The target is the chemotaxis protein CheX from Helicobacter: MNIFRNSFIDVVEKTICITPEESLLALKEGYISSIEILESGIVIYIVTNKDFLRLLSIKLLAEDNPDEETLEDLSKEFTNLITGRAKVLLQEKGRSFTISTPTFYHDKIMENYNNGVHFHIDDAHCSIFMRGA

The starting antibody Fv, numbered sequentially along each chain, is: VH: DVQLQESGPSLVKPSQTLSLTCSVTGDSITDTYWSWIRKFPGNRLEYMGYVGPTGFARYNPSLKSRISITRDTSKNQYYLDLNSVTTEDTATYYCANGPLIYWGQGTLVTVSA VL: DIVLTQSPATLSVTPGNSVSLSCRASQSVSDNLHWYQQKSHESPRLLIKYASTLHSGIPSRFRGRGRGTRFRLSINSVETEDFGMYFCQQNYNSPWTFGGGTKLEIK

Modelled complex:
């Protein structure tokens, strides 16, 4: 979980130029995408609210009123950026893994998980959950 | 210090496919979104579409049946393919990043018999 | 599609004088409107983002204002390097569109 926490901070600081604050409150529904680590079958779920994706849209696309198609794409692409950065950080420690393409979920609510980290920037919220194979 | 450079043919015949390459230096194409824009004779600009970090692309609906934007991450390049061109596709073509801050120098493509 | 109408089409000015360029949107674009300069044989250059935010490295003689459907770009004390085309551009609704441009030329 620490590798994904560090990846999240790195990506958000590079992209949004703000240091996110860690939260005790999980975001369990919203825009949800996942990526599978193919070697282990571990699945990384990332949950964002609309305000968080709007921050990404402003910086990556210069668009402050993204439509739902854009929000779904940003959810998937952000999940890929986080897991991709985590892959790079792990390679620096001499280990590697392969990631799937992202999957977006239309009607999903995250159940209680033992492994999660949660962040916010004002009303923009993001949670990262890990689910074992 | 992101730099973008368009390359490809300057002359394409009607009904053929216009194919252009954008070479990116100073950043990885897997880190953000990348766009294609064109400027017609008479100074009219048209946004064509973008491709995202995973290769997902979104297009201007007016071009949807003819356009493809793809990439090759090993070469740090992304591409424009425009099918079934006519003389009305004669324009200067630009590559740019997602928010349209960094632009290539542009390449004029003439569609003529 | 959101139509951006720029006026005037051509603006002649003596260097040292100030000018103001207009961009009108066919429907509200909030502040998601950007301004570009394009000189002959060059690529577009971002001047103003989000209606009023000066882009890094752009001289302070450029100023943007507006919200909704009416926007203006002002150039205080025009310099000889300012002559060229100016475009507004919106990212509020897909497809993203550009205005028809204003040519700024020497009087």
């Amino acid at each position: 979980m620490n590798i994904f926490r560090n990846s999240f901070i790195d990506v958000v600081e590079k992209t949004i130029c703000i240091t996110p604050e860690e939260s005790l409150l999980a975001l369990k529904e919203g825009y949800i995408s996942s990526i599978e680590i193919l070697e282990s079958g571990i699945v990384i779920y990332i949950v964002t609210n609309k305000d968080f994706l709007r921050l990404l849209s402003i910086k990556l696309l210069a668009e402050d009123n993204p439509d739902e198609e854009t929000l779904e794409d940003l959810s998937k692409e952000f999940t890929n950026l986080i897991t991709g950065r985590a892959k790079v950080l792990l390679q620096e420690k001499g280990r590697s893994f392969t990631i799937s393409t992202p999957t977006f979920y239309h009607d999903k609510i995250m159940e209680n998980y033992n492994n999660g980290v949660h962040f916010h920037i004002d009303d923009a919220h993001c949670s990262i959950f890990m689910r074992g194979a | 210090d992101v730099q973008l450079q368009e390359s490809g043919p300057s002359l394409v015949k009607p009904s053929q496919t216009l194919s252009l390459t954008c070479s990116v230096t100073g950043d990885s194409i897997t880190d953000t979104y990348w766009s294609w824009i064109r400027k017609f004779p008479g100074n009219r600009l048209e946004y064509m579409g973008y491709v995202g970090p995973t290769g997902f692309a979104r297009y201007n609906p007016s071009l949807k049946s003819r356009i493809s934007i793809t990439r090759d991450t090993s070469k740090n390049q992304y591409y424009l393919d425009l099918n079934s061109v006519t003389t009305e596709d004669t324009a200067t073509y630009y590559c740019a990043n997602g928010p349209l801050i960094y632009w290539g120098q542009g390449t004029l493509v003439t569609v003529s018999a | 599609d959101i139509v951006l109408t720029q006026s005037p089409a051509t603006l002649s000015v003596t260097p040292g004088n100030s000018v103001s360029l207009s961009c009108r949107a066919s429907q509200s674009v909030s502040d998601n409107l950007h301004w570009y300069q394009q000189k002959s044989h060059e690529s577009p250059r971002l001047l103003i983002k989000y209606a009023s935010t000066l882009h890094s490295g752009i001289p302070s003689r450029f100023r943007g204002r507006g919200r909704g459907t009416r926007f203006r770009l002002s150039i205080n004390s025009v310099e000889t390097e300012d002559f060229g085309m100016y475009f507004c551009q919106q990212n509020y609704n897909s497809p993203w569109t550009f205005g028809g441009g204003t040519k700024l030329e020497i009087k």

Every structure and every change in binding here is a computed prediction, not a measurement.

The first mutant changes VH phenylalanine 56 to leucine, arginine 58 to lysine and glycine 98 to arginine. Phe56 rests on CheX Asp73, Arg58 pairs with CheX Asp67 and Glu69 and hydrogen-bonds to Thr70, and Gly98 grazes CheX Leu60 and Leu61. The mutant ranks far lower than the start. With no reliable complex predicted, we cannot assign blame.

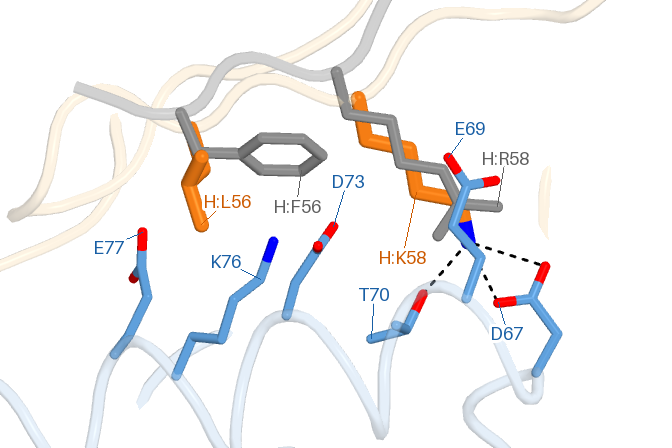
VH arginine 58 to lysine and phenylalanine 56 to leucine, with old side chains gray, new ones orange, and CheX residues, including Asp67 and Asp73, blue. Only one of the repeated predictions is pictured each time, with dashes for its possible hydrogen bonds; the text goes by what most predictions agree on, which may be fewer bonds.

Next come VH aspartate 31 to glutamate and VL asparagine 32 to valine. The aspartate pairs with CheX Lys14, and the asparagine hydrogen-bonds to the CheX backbone at Ala62 and Asp64. The predicted loss is large. Glutamate keeps the salt bridge, but valine only presses against Asp64, so the missing hydrogen bonds are a likely cause.

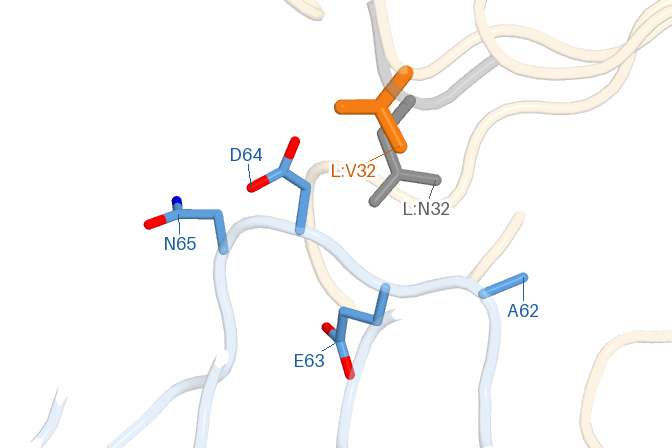
VL asparagine 32 to valine, beside CheX Ala62 through Asn65.

Again from the start, we combine VH arginine 58 to lysine and glycine 98 to arginine with VL asparagine 93 to serine. Arg58 pairs with two CheX acids, Gly98 brushes two leucines, and Asn93 has no steady contact. This mutant ranks higher and becomes the running best. Lys58 keeps the salt bridge to CheX Asp67, Arg98 hydrogen-bonds to the CheX Leu61 backbone, and Ser93 makes only glancing contact. The new backbone bond may help, though both VH mutations were also in the first mutant, so context evidently matters.

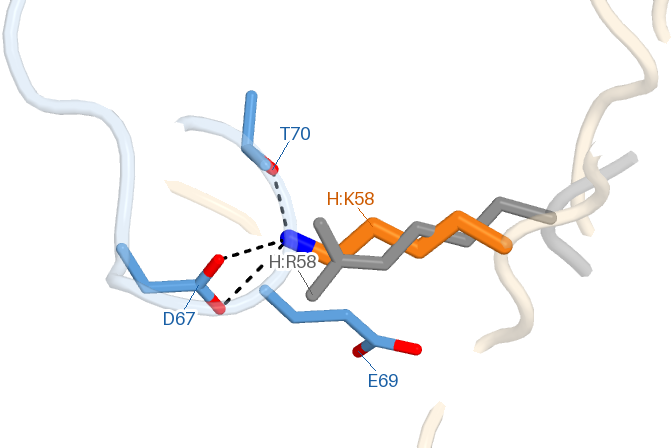
VH arginine 58 to lysine, beside CheX Asp67, Glu69 and Thr70.

Now take VH tyrosine 33 to serine, where the ring lies against CheX Leu61. Binding is predicted to be far weaker, and no convincing complex emerges. Serine is probably too small and polar to cover that leucine.

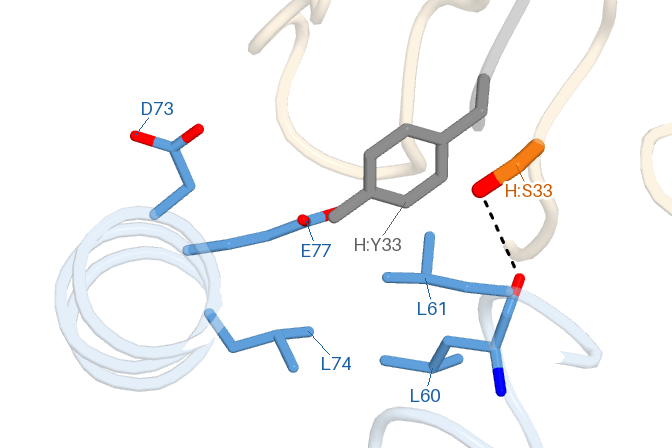
VH tyrosine 33 to serine, near CheX Leu60 and Leu61.

VH threonine 54 to isoleucine replaces a residue that hydrogen-bonds to CheX Glu77 and touches Asn80 and Pro102. The mutation is expected to enhance affinity, and it carries forward. Isoleucine gives up the side-chain hydrogen bond, keeps the backbone one, and also reaches CheX Lys76. Extra nonpolar surface seems worth more here than a hydroxyl.

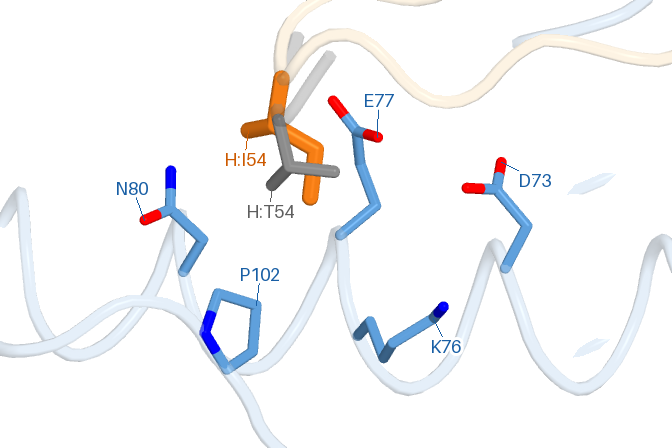
VH threonine 54 to isoleucine, among CheX Lys76, Glu77, Asn80 and Pro102.

The next mutant pairs VH lysine 58 to arginine with VL asparagine 91 to isoleucine. The lysine bridges to CheX Asp67, while the asparagine skims Ala62 through Asp64. By the model, it is much less likely to bind. Its placement is uncertain, but a branched hydrophobic group may fit poorly beside that acidic loop.

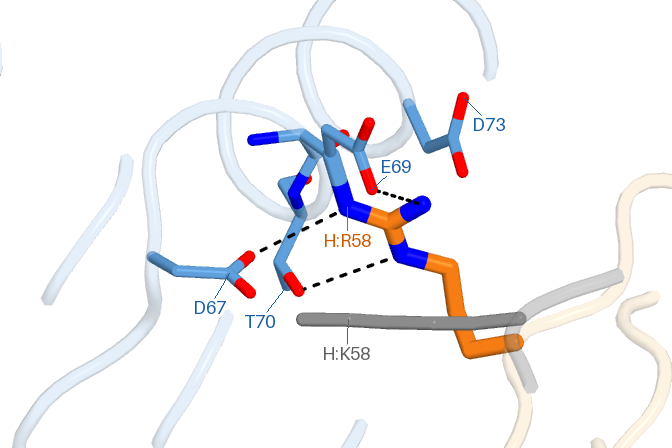
VH lysine 58 to arginine, near CheX Asp67 and Glu69.

Consider VH arginine 98 to tyrosine, at the residue that hydrogen-bonds to the CheX Leu61 backbone. This ranks far lower, without a dependable structure. A rigid ring presumably cannot reproduce the reach of arginine's flexible hydrogen-bond donor.

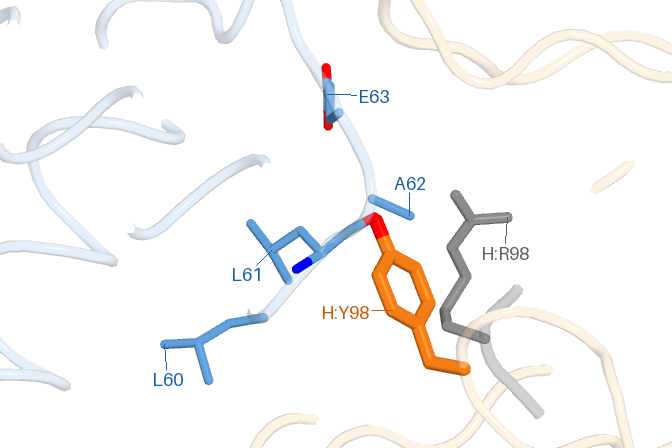
VH arginine 98 to tyrosine, beside CheX Leu60 through Glu63.

We then try VH phenylalanine 56 to leucine with VL tryptophan 96 to phenylalanine. Phe56 touches CheX Asp73, and Trp96 both contacts and hydrogen-bonds to CheX Glu63. The mutant is predicted to bind more tightly and becomes the running best. Leu56 touches CheX Lys76 as well as Asp73, while Phe96 stays against Glu63 without the hydrogen bond. VH Pro99 and VL Ser93 also settle against CheX Ala62 and Asn65, respectively. Better packing is a plausible reason, though neither mutation is tested alone.

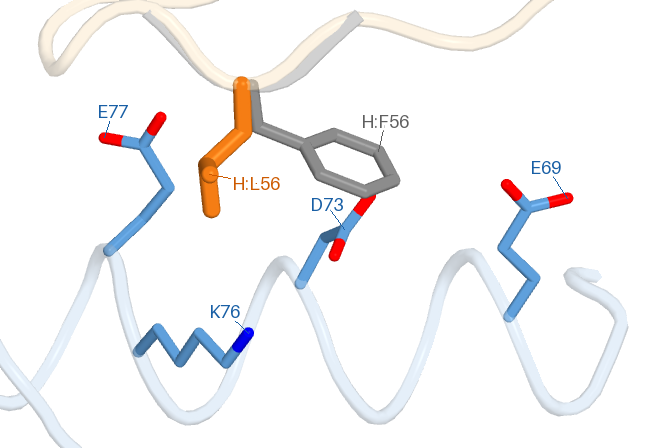
VH phenylalanine 56 to leucine, beside CheX Asp73 and Lys76.

Another mutant changes VH tyrosine 33 to phenylalanine, VH leucine 56 to valine and VL tyrosine 92 to asparagine. On CheX, Tyr33 covers Leu60 and Leu61, Leu56 meets Asp73 and Lys76, and Tyr92 lies along Asp64 and Asn65, bonded backbone to backbone. A large predicted loss follows, with no trustworthy pose. Each mutation trims a contacting side chain, so any could contribute.

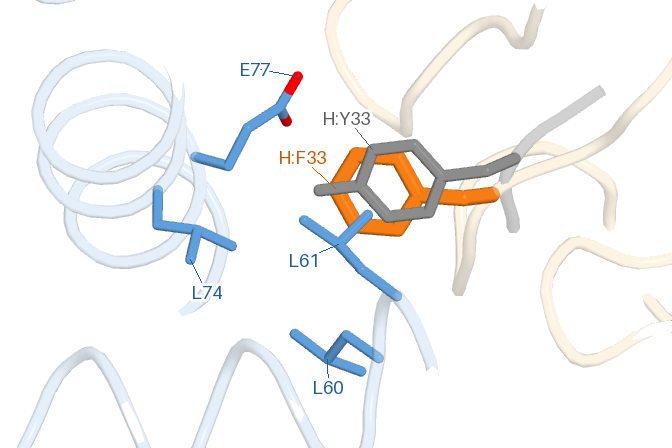
VH tyrosine 33 to phenylalanine, near CheX Leu60, Leu61 and Glu77.

Within VH, we now change proline 53 to leucine, leucine 56 to serine and lysine 58 to arginine. The proline touches CheX Glu77, the leucine Asp73 and Lys76, and the lysine Asp67, Glu69 and Thr70. Together they are expected to reduce affinity sharply. Leu53 reaches CheX Leu81 and Arg58 adds a salt bridge to Glu69, but Ser56 scarcely meets the helix. Lost packing there may outweigh the additions.

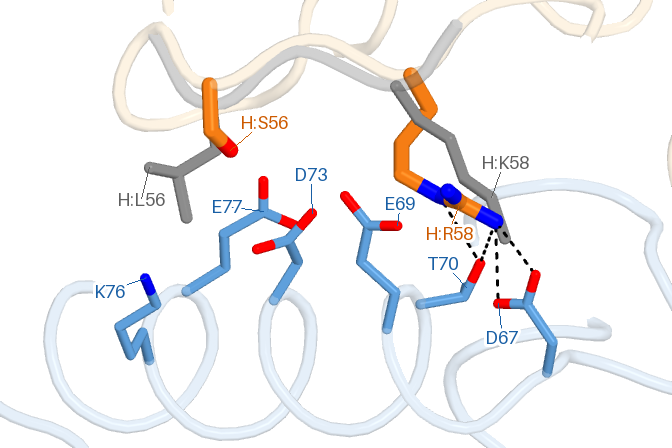
VH lysine 58 to arginine and leucine 56 to serine, near CheX Glu69 and Asp73.

Staying in VH, take isoleucine 54 to tryptophan, leucine 56 to asparagine and lysine 58 to tyrosine. The first two lie on the CheX helix around Lys76, and the third pairs with Asp67. This mutant ranks far lower and cannot be placed with confidence. Crowding, poorer packing and the lost charge are all candidates.

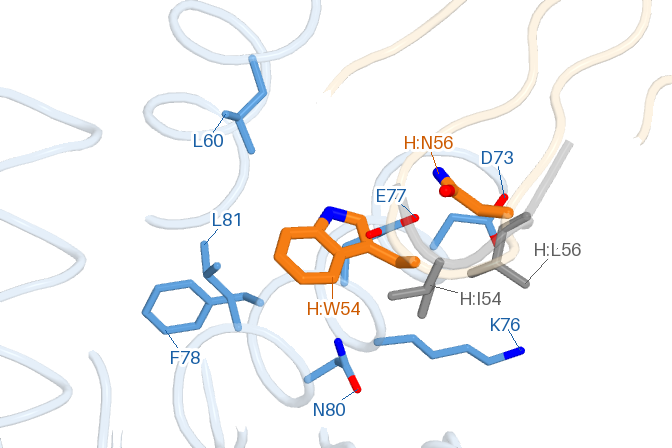
VH isoleucine 54 to tryptophan and leucine 56 to asparagine, overlaid on the running best's pose near CheX Lys76 and Glu77.

VH tyrosine 50 to phenylalanine comes with VH leucine 56 to aspartate. The tyrosine contacts CheX Leu61, and the leucine contacts Asp73 and Lys76. Much weaker binding is predicted. There is no firm structure, but aspartate could be repelled by CheX Asp73.

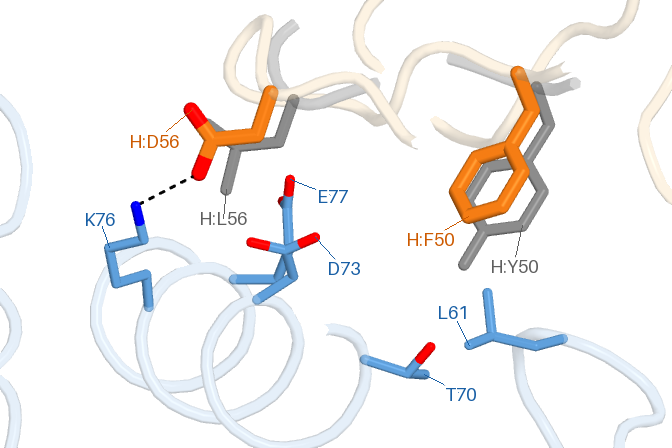
VH leucine 56 to aspartate and tyrosine 50 to phenylalanine, near CheX Leu61 and Asp73.

Next are VH leucine 56 to glycine and lysine 58 to arginine, at the contacts with CheX Asp73 and Asp67, respectively. The model finds binding far less likely. Arginine again bridges to both Asp67 and Glu69, while glycine merely grazes CheX Glu77. As with serine, losing leucine's packing looks costly, although arginine accompanies both.

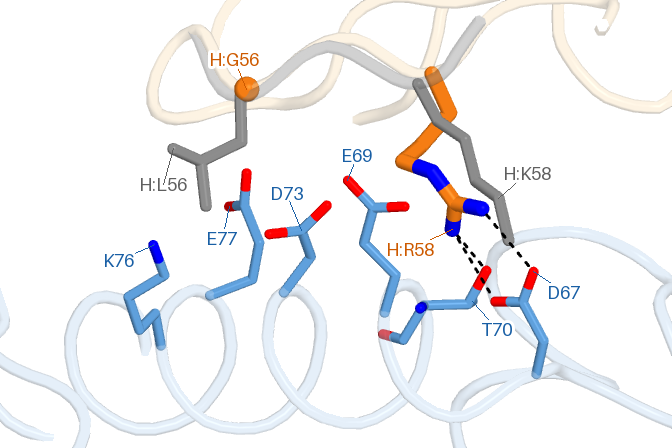
VH lysine 58 to arginine and leucine 56 to glycine, near CheX Asp67 and Asp73.

We turn to VH glycine 55 to glutamate, with VL tyrosine 92 to glycine and serine 94 to leucine. Gly55 brushes CheX Glu77, Tyr92 follows CheX Asp64 and Asn65, and Ser94 makes a backbone hydrogen bond to CheX Glu63. The result is a steep predicted loss and an unresolved pose. An acid near Glu77 and the missing ring might both hurt.

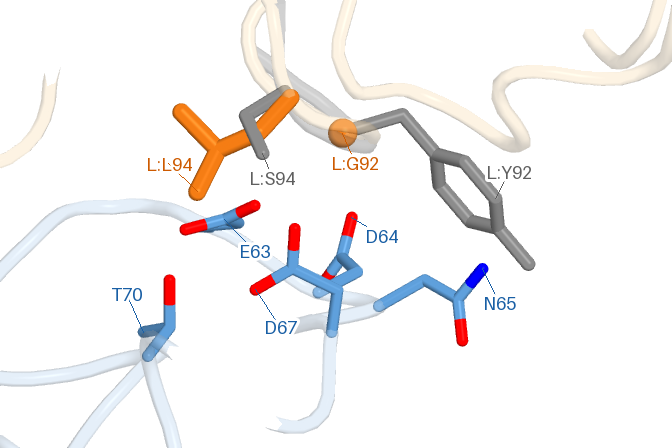
VL tyrosine 92 to glycine and serine 94 to leucine, overlaid on the running best's pose near CheX Glu63 through Asn65.

Now combine VH leucine 56 to glutamate with VL tyrosine 50 to lysine and serine 94 to glutamate. The leucine rests on CheX Asp73 and Lys76, the tyrosine skims Ala62, and the serine bonds to Glu63. This mutant ranks far lower, with no credible complex. Both new glutamates would sit near CheX acids, which suggests repulsion.

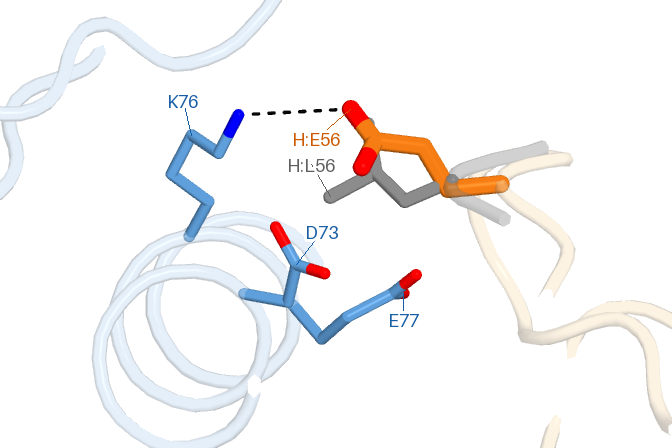
VH leucine 56 to glutamate, beside CheX Asp73, Lys76 and Glu77.

The overall best carries VH Ile54, Leu56, Lys58 and Arg98 with VL Ser93 and Phe96, and is predicted to bind far more tightly than the start: VH: DVQLQESGPSLVKPSQTLSLTCSVTGDSITDTYWSWIRKFPGNRLEYMGYVGPIGLAKYNPSLKSRISITRDTSKNQYYLDLNSVTTEDTATYYCANRPLIYWGQGTLVTVSA VL: DIVLTQSPATLSVTPGNSVSLSCRASQSVSDNLHWYQQKSHESPRLLIKYASTLHSGIPSRFRGRGRGTRFRLSINSVETEDFGMYFCQQNYSSPFTFGGGTKLEIK

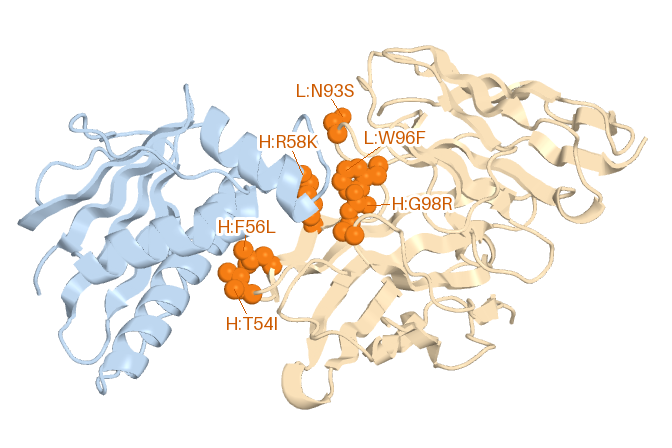
The whole final complex, with CheX pale blue, the Fv pale orange and the mutated side chains as orange spheres.

So what does CheX want? Along its helix from Asp73 to Asn80, the predictions favor medium-sized aliphatic side chains, VH Ile54 and Leu56, despite the surrounding charges. Near its Asp67, they favor a positive charge, VH Lys58. Around its Leu60 and Leu61, they favor the rings of VH Tyr33 and Tyr50, with VH Arg98 donating a hydrogen bond to the backbone. For its loop from Ala62 to Asn65, they favor hydrogen bonds from VL Asn32, Tyr92 and Ser94, plus packing from VL Phe96.

The clearest warnings, each from a single mutation, are against serine at VH 33 and tyrosine at VH 98. Combined mutants also argue, less directly, against small or polar residues at VH 56, nonpolar replacements for VL Asn32 and Asn91, and new acids facing this already acidic surface.